Reading the interface between a nanobody and ribosomal protein uS8

The target is bacterial small ribosomal subunit protein uS8: MSLQDPIADMLTRIRNGGRAEMSQVMIRSSKSCQGVAEVLKDEGYIEDYDVIDDGKQGLIRIKLRYTLAGDPVITELQRVSKPGCRIYRGADELPEVLGGLGVSIISTSKGIMSDKNCRKDNVGGEVICTVS

The starting nanobody, numbered sequentially rather than by an antibody scheme, is: QVQLVESGGGSVQAGGSLRLSCAASGSINSFRIMAWFRQAPGKGREGVAVIYPNKKYGDAVKGRFTISQDNAKNTLYLQMNSLKPEDTAMYYCAAAKEVRGIYGGKLDELMDYWGQGTQVTVSS

The two are predicted to dock like this:
Amino acid sequence: MSLQDPIADMLTRIRNGGRAEMSQVMIRSSKSCQGVAEVLKDEGYIEDYDVIDDGKQGLIRIKLRYTLAGDPVITELQRVSKPGCRIYRGADELPEVLGGLGVSIISTSKGIMSDKNCRKDNVGGEVICTVS
Amino acid sequence: QVQLVESGGGSVQAGGSLRLSCAASGSINSFRIMAWFRQAPGKGREGVAVIYPNKKYGDAVKGRFTISQDNAKNTLYLQMNSLKPEDTAMYYCAAAKEVRGIYGGKLDELMDYWGQGTQVTVSS
């Protein structure tokens, strides 16, 4: 839909795809969206992703992950920082999700990172979204 | 009613290995969170290993302990290698069917079901 917030569009497509029990969803590729996908994969919230070169801006194909009971692995997926209202936090102020079971995804000078890796590296940044 | 029953505890020399088992009376596939906790004498209960959505480990046991599950046998395991005296504790199996909570919740408060525990004692 709107390109003013590609991250929000990505999160919406992931939520809608899970609700519809789809095996995969297609996301418009960008560095930010790729970084978010990498954190989701590393933390086990998606099965996998790859980038498809379509001769244009490219696409991210996200393979959605489901529990053995058939429910989406992702329970909550919330946009935090928005183009009109950016949210920045230092390393010691990063949101902790579900007592550490969930993840905050942070845009930092070192790239898109989980809150756990941010604390390990003592870096802060823009809080993109939370996942649980 | 779901019951969790731990077994496999006992006494072992430092450097040894033990494998803990947690048998579930209901389908293990219905749990979104499965975990092992431990409580040493005079200390609070701490998370040792958890599956949600991937395997995670406490810093003190990372690289030495492995959490796993066998869905066909309805059993959660904790393989404990290179045991140290500080691993001496009562070990508990725990599980939750839903992930419900607010920011900053404690891990143990998310658990709906607990076993009675199995004692692990590691001597020098």

The site on uS8 includes a nonpolar stretch at Leu98 and Leu101, a patch formed by Gly44, Tyr45 and Val73, and polar neighbors such as Glu43, Arg65 and Thr75. All structures and binding effects here are computed, and none is an experimental result. Each candidate is compared with the reference, the best design up to that point.

The first candidate, N29D with R32K in CDR1, ranks far lower and has no reliable pose. In the reference, binder Asn29 touches target Leu68, while binder Arg32 hydrogen bonds to Thr75 and the backbone of Pro72 and Val73. Lysine keeps the charge but probably cannot reproduce that spread of bonds, though the aspartate may also contribute.

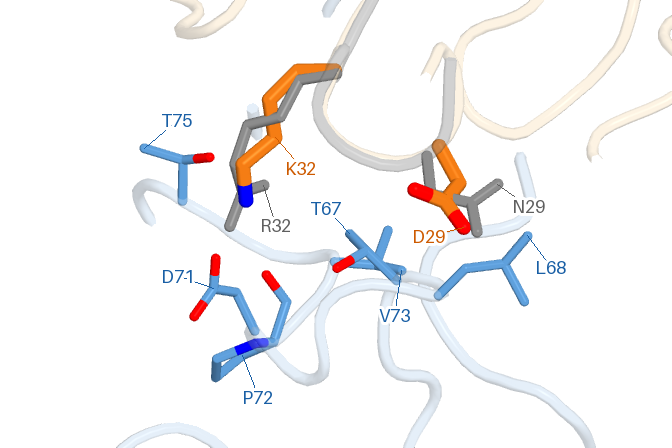
R32K and N29D overlaid on the reference pose near target Leu68, Val73 and Thr75, with old side chains gray, new ones orange and target residues blue. Each close-up shows one of several predicted models, with close polar atoms joined by dashes; the text follows the consensus of the predictions, so the two can differ.

P53E, N54S, Y103I and G105D together are predicted to be severely damaging, and no convincing complex emerges. Binder Pro53 normally rests on the target's Gly44, Tyr45 and Val73, and binder Gly105 bonds backbone to backbone with target Gly99. Acids could be awkward in such close quarters, but the four effects cannot be separated.

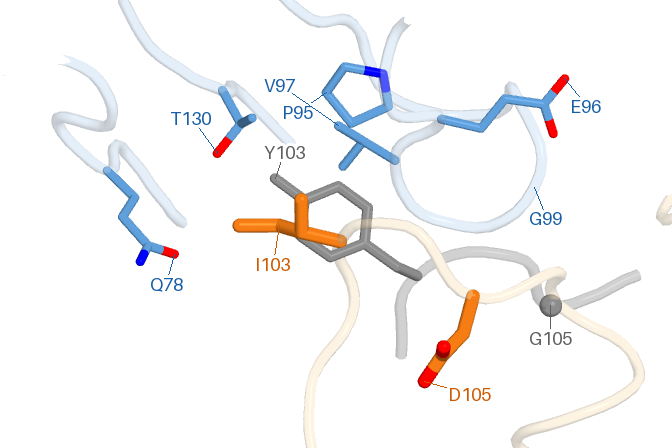
Y103I and G105D near target Pro95, Glu96, Val97 and Gly99.

With Y52L, N54R, G105Q and L110Y, predicted binding is much weaker and the pose is uncertain. Binder Tyr52 and Leu110 both contact target Leu101 in the reference, so that packing is altered twice. Arginine at 54 also puts a positive charge where asparagine bonded to target Arg65, which may add repulsion.

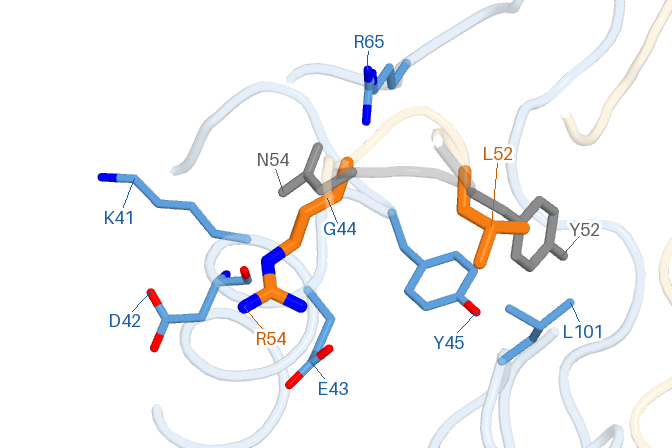
N54R and Y52L overlaid on the reference pose near target Glu43, Arg65 and Leu101.

Y103K in CDR3 ranks higher and becomes the reference. The tyrosine lay against target Pro95, Glu96 and Val97, whereas the lysine makes no persistent contact with uS8. The contacts do not explain the gain, but they suggest that this aromatic packing is dispensable.

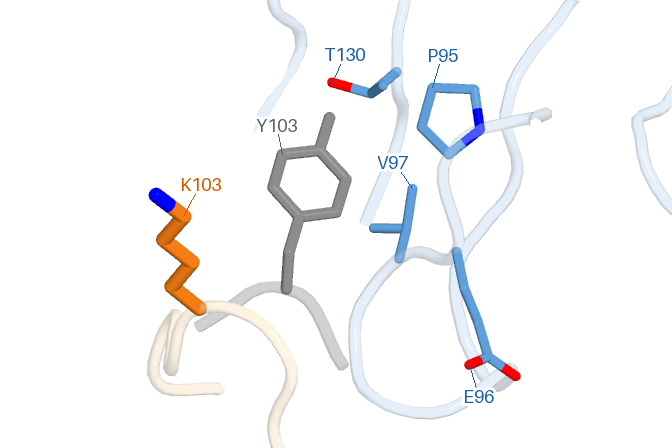
Y103K beside target Pro95, Glu96 and Val97.

P53R, N54T, V99T and R100W are predicted to destabilize the complex greatly, leaving no dependable pose. Binder Val99 had touched target Thr75 and Leu98, and binder Arg100 only grazed Leu98. A long, charged arginine on the patch that held Pro53 is one plausible cause among several.

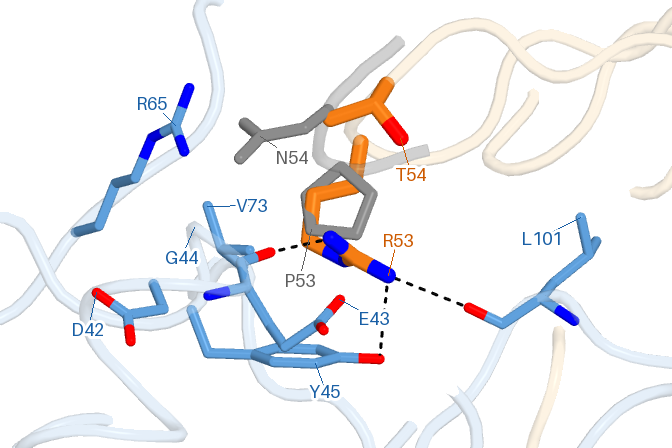
P53R and N54T near target Gly44, Tyr45, Arg65 and Val73.

The combination N29W, Y52F, G105S and L107Y also ranks far lower, without a trustworthy pose. Binder Tyr52 and Leu107 both meet target Leu101 in the reference. Losing the hydroxyl at 52 or adding bulk at 107 might upset that fit, but neither is tested alone.

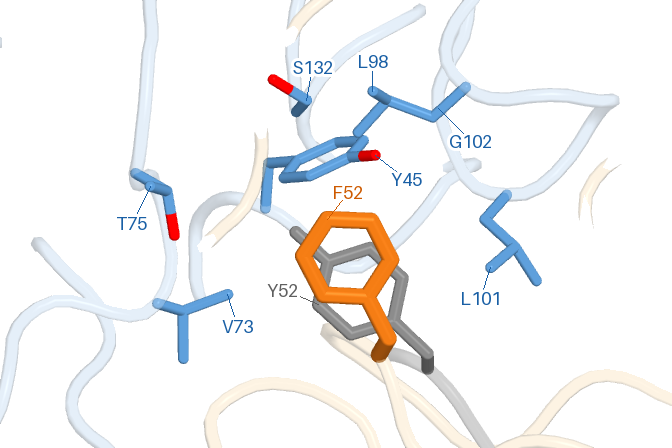
Y52F near target Tyr45, Leu98 and Leu101.

P53V with G105A is predicted to stabilize the complex, and both substitutions are carried forward. Binder Val53 covers the same patch as proline and adds a hydrogen bond from its backbone to target Arg65. Its neighbors adjust: Asn54 switches from Arg65 to the backbone of target Glu43, Tyr52 reaches target Leu98, and Arg32 trades its Pro72 bond for packing on target Thr67. Binder Ala105 loses glycine's bond to target Gly99 and only brushes it. Freeing CDR2 from the proline ring may let it settle better, although the gain belongs to the pair.

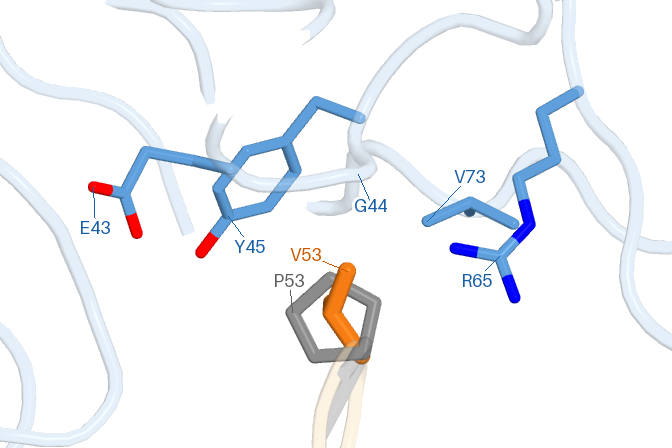
P53V with target Gly44, Tyr45, Arg65 and Val73.

For R32H with V99Q, predicted binding is far weaker. Binder His32 hardly reaches target Thr75, and arginine's contacts with Thr67 and the Val73 backbone disappear. Binder Gln99 keeps the contact with target Leu98 and gains hydrogen bonds to Thr75 and Ser132. These new bonds apparently cannot make up for the shorter side chain at 32.

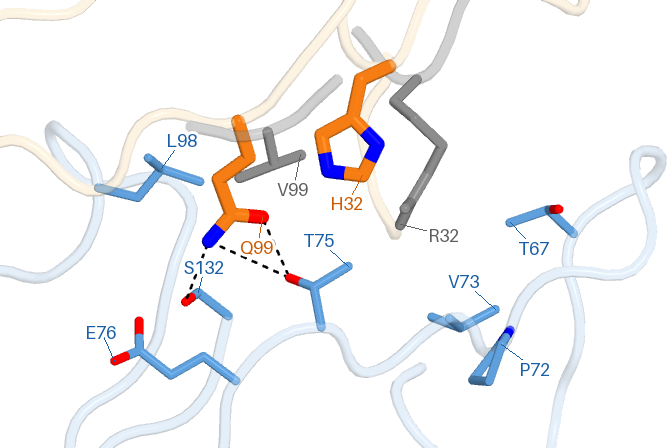
V99Q and R32H near target Val73, Thr75, Leu98 and Ser132.

R32L with I33W is predicted to be very damaging, and the binder cannot be placed with confidence. Leucine has no side-chain donors to replace those of Arg32, and tryptophan may be too large for the spot where binder Ile33 meets target Leu101.

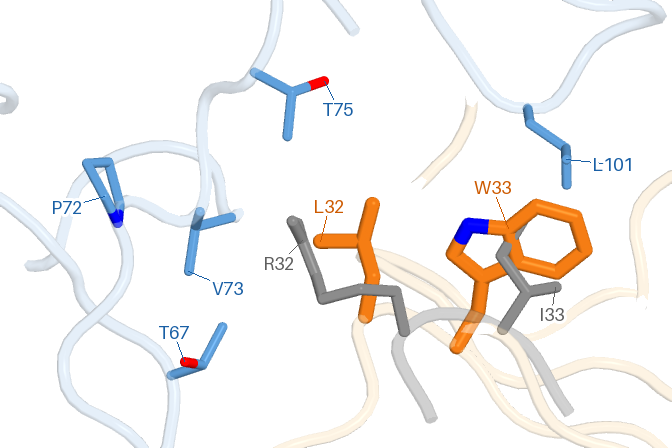
R32L and I33W near target Val73, Thr75 and Leu101.

N29S with V53P ranks lower. Binder Ser29 keeps only a faint contact with target Leu68. Restoring proline removes the backbone bond to target Arg65, returns binder Asn54 to its old partner and takes Tyr52 off target Leu98. Since Ala105 is still present, this reversal suggests that position 53 drives the earlier rearrangement, though N29S may share in the drop.

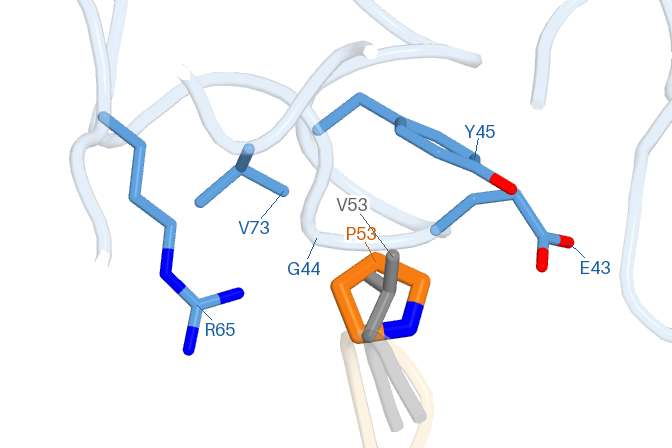
V53P with target Gly44, Tyr45, Arg65 and Val73.

Y52D with R100Y is predicted to destabilize the complex heavily and yields no credible pose. Binder Arg100 has little contact to lose, but Tyr52 lies against target Leu98 and Leu101. A short, charged aspartate is a poor match for two leucines, making it the likelier cause.

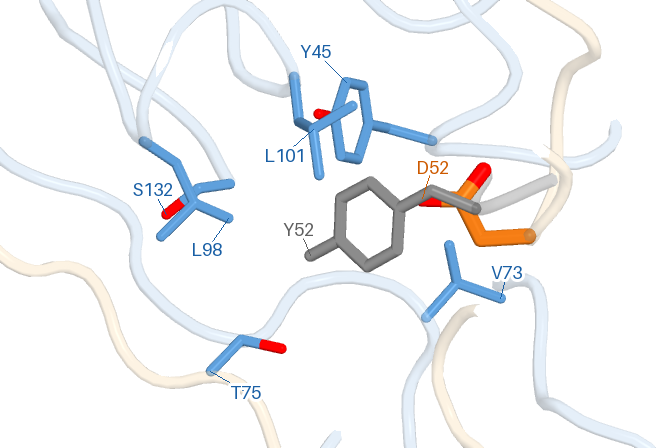
Y52D overlaid on the reference pose near target Leu98 and Leu101.

V53E with L107V ranks far lower, again with an unresolved pose. Glutamate brings charge to the largely nonpolar patch under binder Val53, close to target Glu43. Shortening binder Leu107 may also loosen its hold on target Leu101.

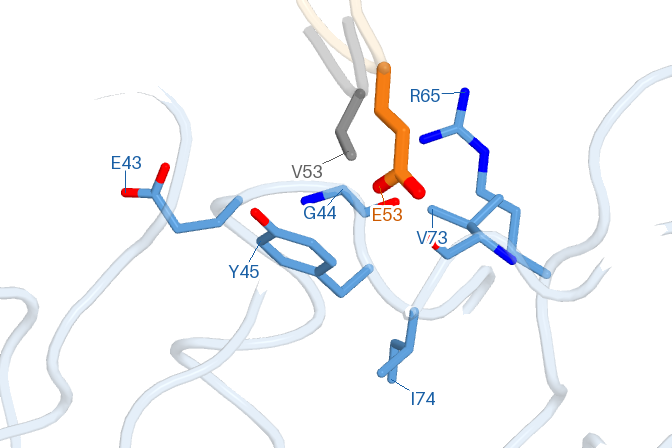
V53E overlaid on the reference pose near target Glu43, Tyr45 and Val73.

V99S is predicted to be tolerated, ranking about level, so the reference stays. Binder position 99 exchanges packing on target Leu98 for a hydrogen bond to Thr75. It seems to sit on a boundary where either kind of contact can serve.

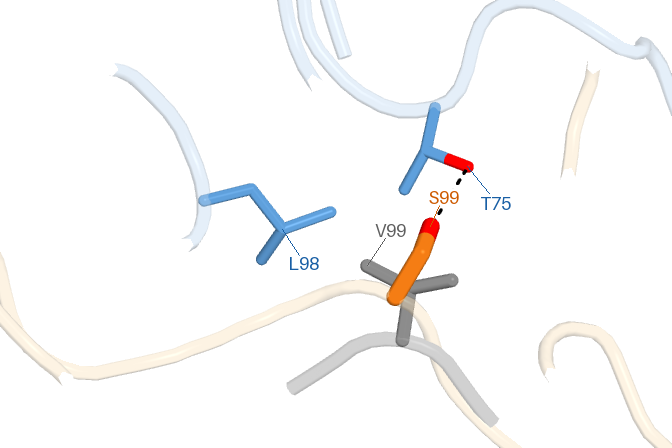
V99S with target Thr75 and Leu98.

I33V, N54I, K56N and V99P together are predicted to be advantageous and give a new reference. Binder Val33 still meets target Leu101, and Pro99 touches both Leu98 and Leu101, while Tyr52 loses its Leu98 contact. Binder Ile54 packs against target Glu43 in place of bonding to its backbone. Binder Asn56 gives up lysine's bond to the target Gly100 backbone and just skims Lys116. Nonpolar contact appears to outweigh the lost hydrogen bonds, but no single substitution can be credited.

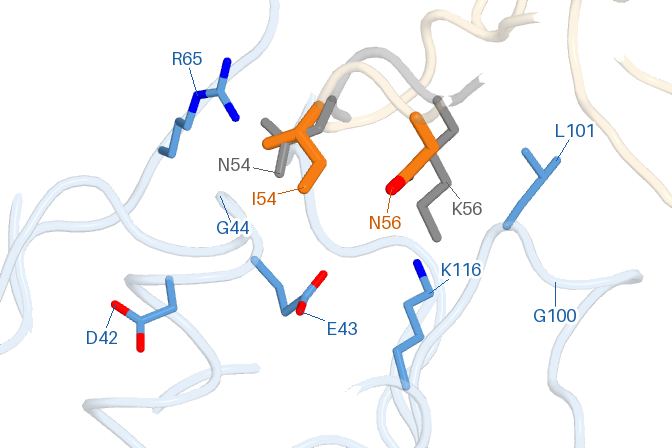
N54I and K56N near target Glu43, Gly100 and Lys116.

With Y52L alone, predicted binding is much weaker and no reliable pose remains. Here the cause is isolated to the binder tyrosine that lies on target Leu101. Leucine is also hydrophobic, so the site probably needs the size, flat ring or hydroxyl of tyrosine.

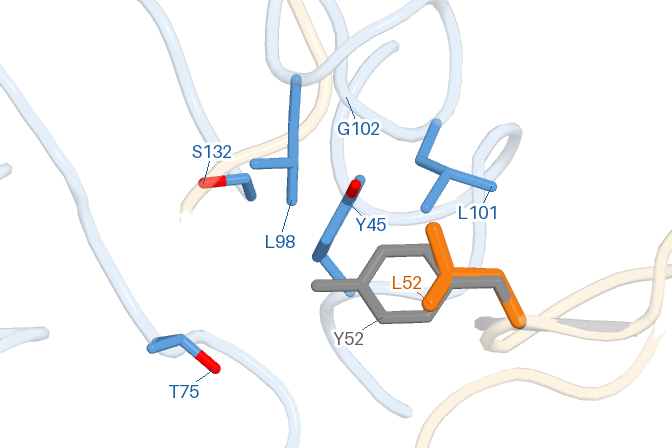
Y52L overlaid on the reference pose near target Tyr45, Leu98 and Leu101.

The best design overall carries I33V, P53V, N54I, K56N, V99P, Y103K and G105A. It ranks far higher than the start and has a confidently predicted interface: QVQLVESGGGSVQAGGSLRLSCAASGSINSFRVMAWFRQAPGKGREGVAVIYVIKNYGDAVKGRFTISQDNAKNTLYLQMNSLKPEDTAMYYCAAAKEPRGIKGAKLDELMDYWGQGTQVTVSS

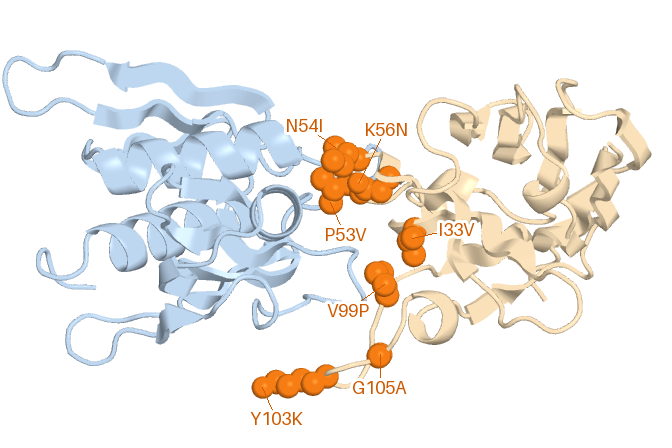
The final complex, with uS8 pale blue, the nanobody pale orange and side chains that differ from the start as orange spheres.

For this target, the predictions favor a nonpolar cluster around its Leu98 and Leu101, supplied by binder Val33, Val50, Tyr52, Pro99, Leu107 and Leu110. Tyrosine at 52 has the most direct support. They also favor arginine at binder position 32, reaching target Thr75 and the Val73 backbone, and a compact nonpolar residue such as valine at 53, over target Gly44, Tyr45 and Val73. Isoleucine fits at 54 beside target Glu43, position 99 accepts small polar or nonpolar residues, and lysine is preferred to tyrosine at 103.

The predictions argue against leucine at 52 and, less directly, against any replacement of Tyr52 or Arg32, charge at 53, and bulky aromatics at 33, 107 or 110. Apart from Y52L, those warnings come from combined substitutions and are correspondingly less certain.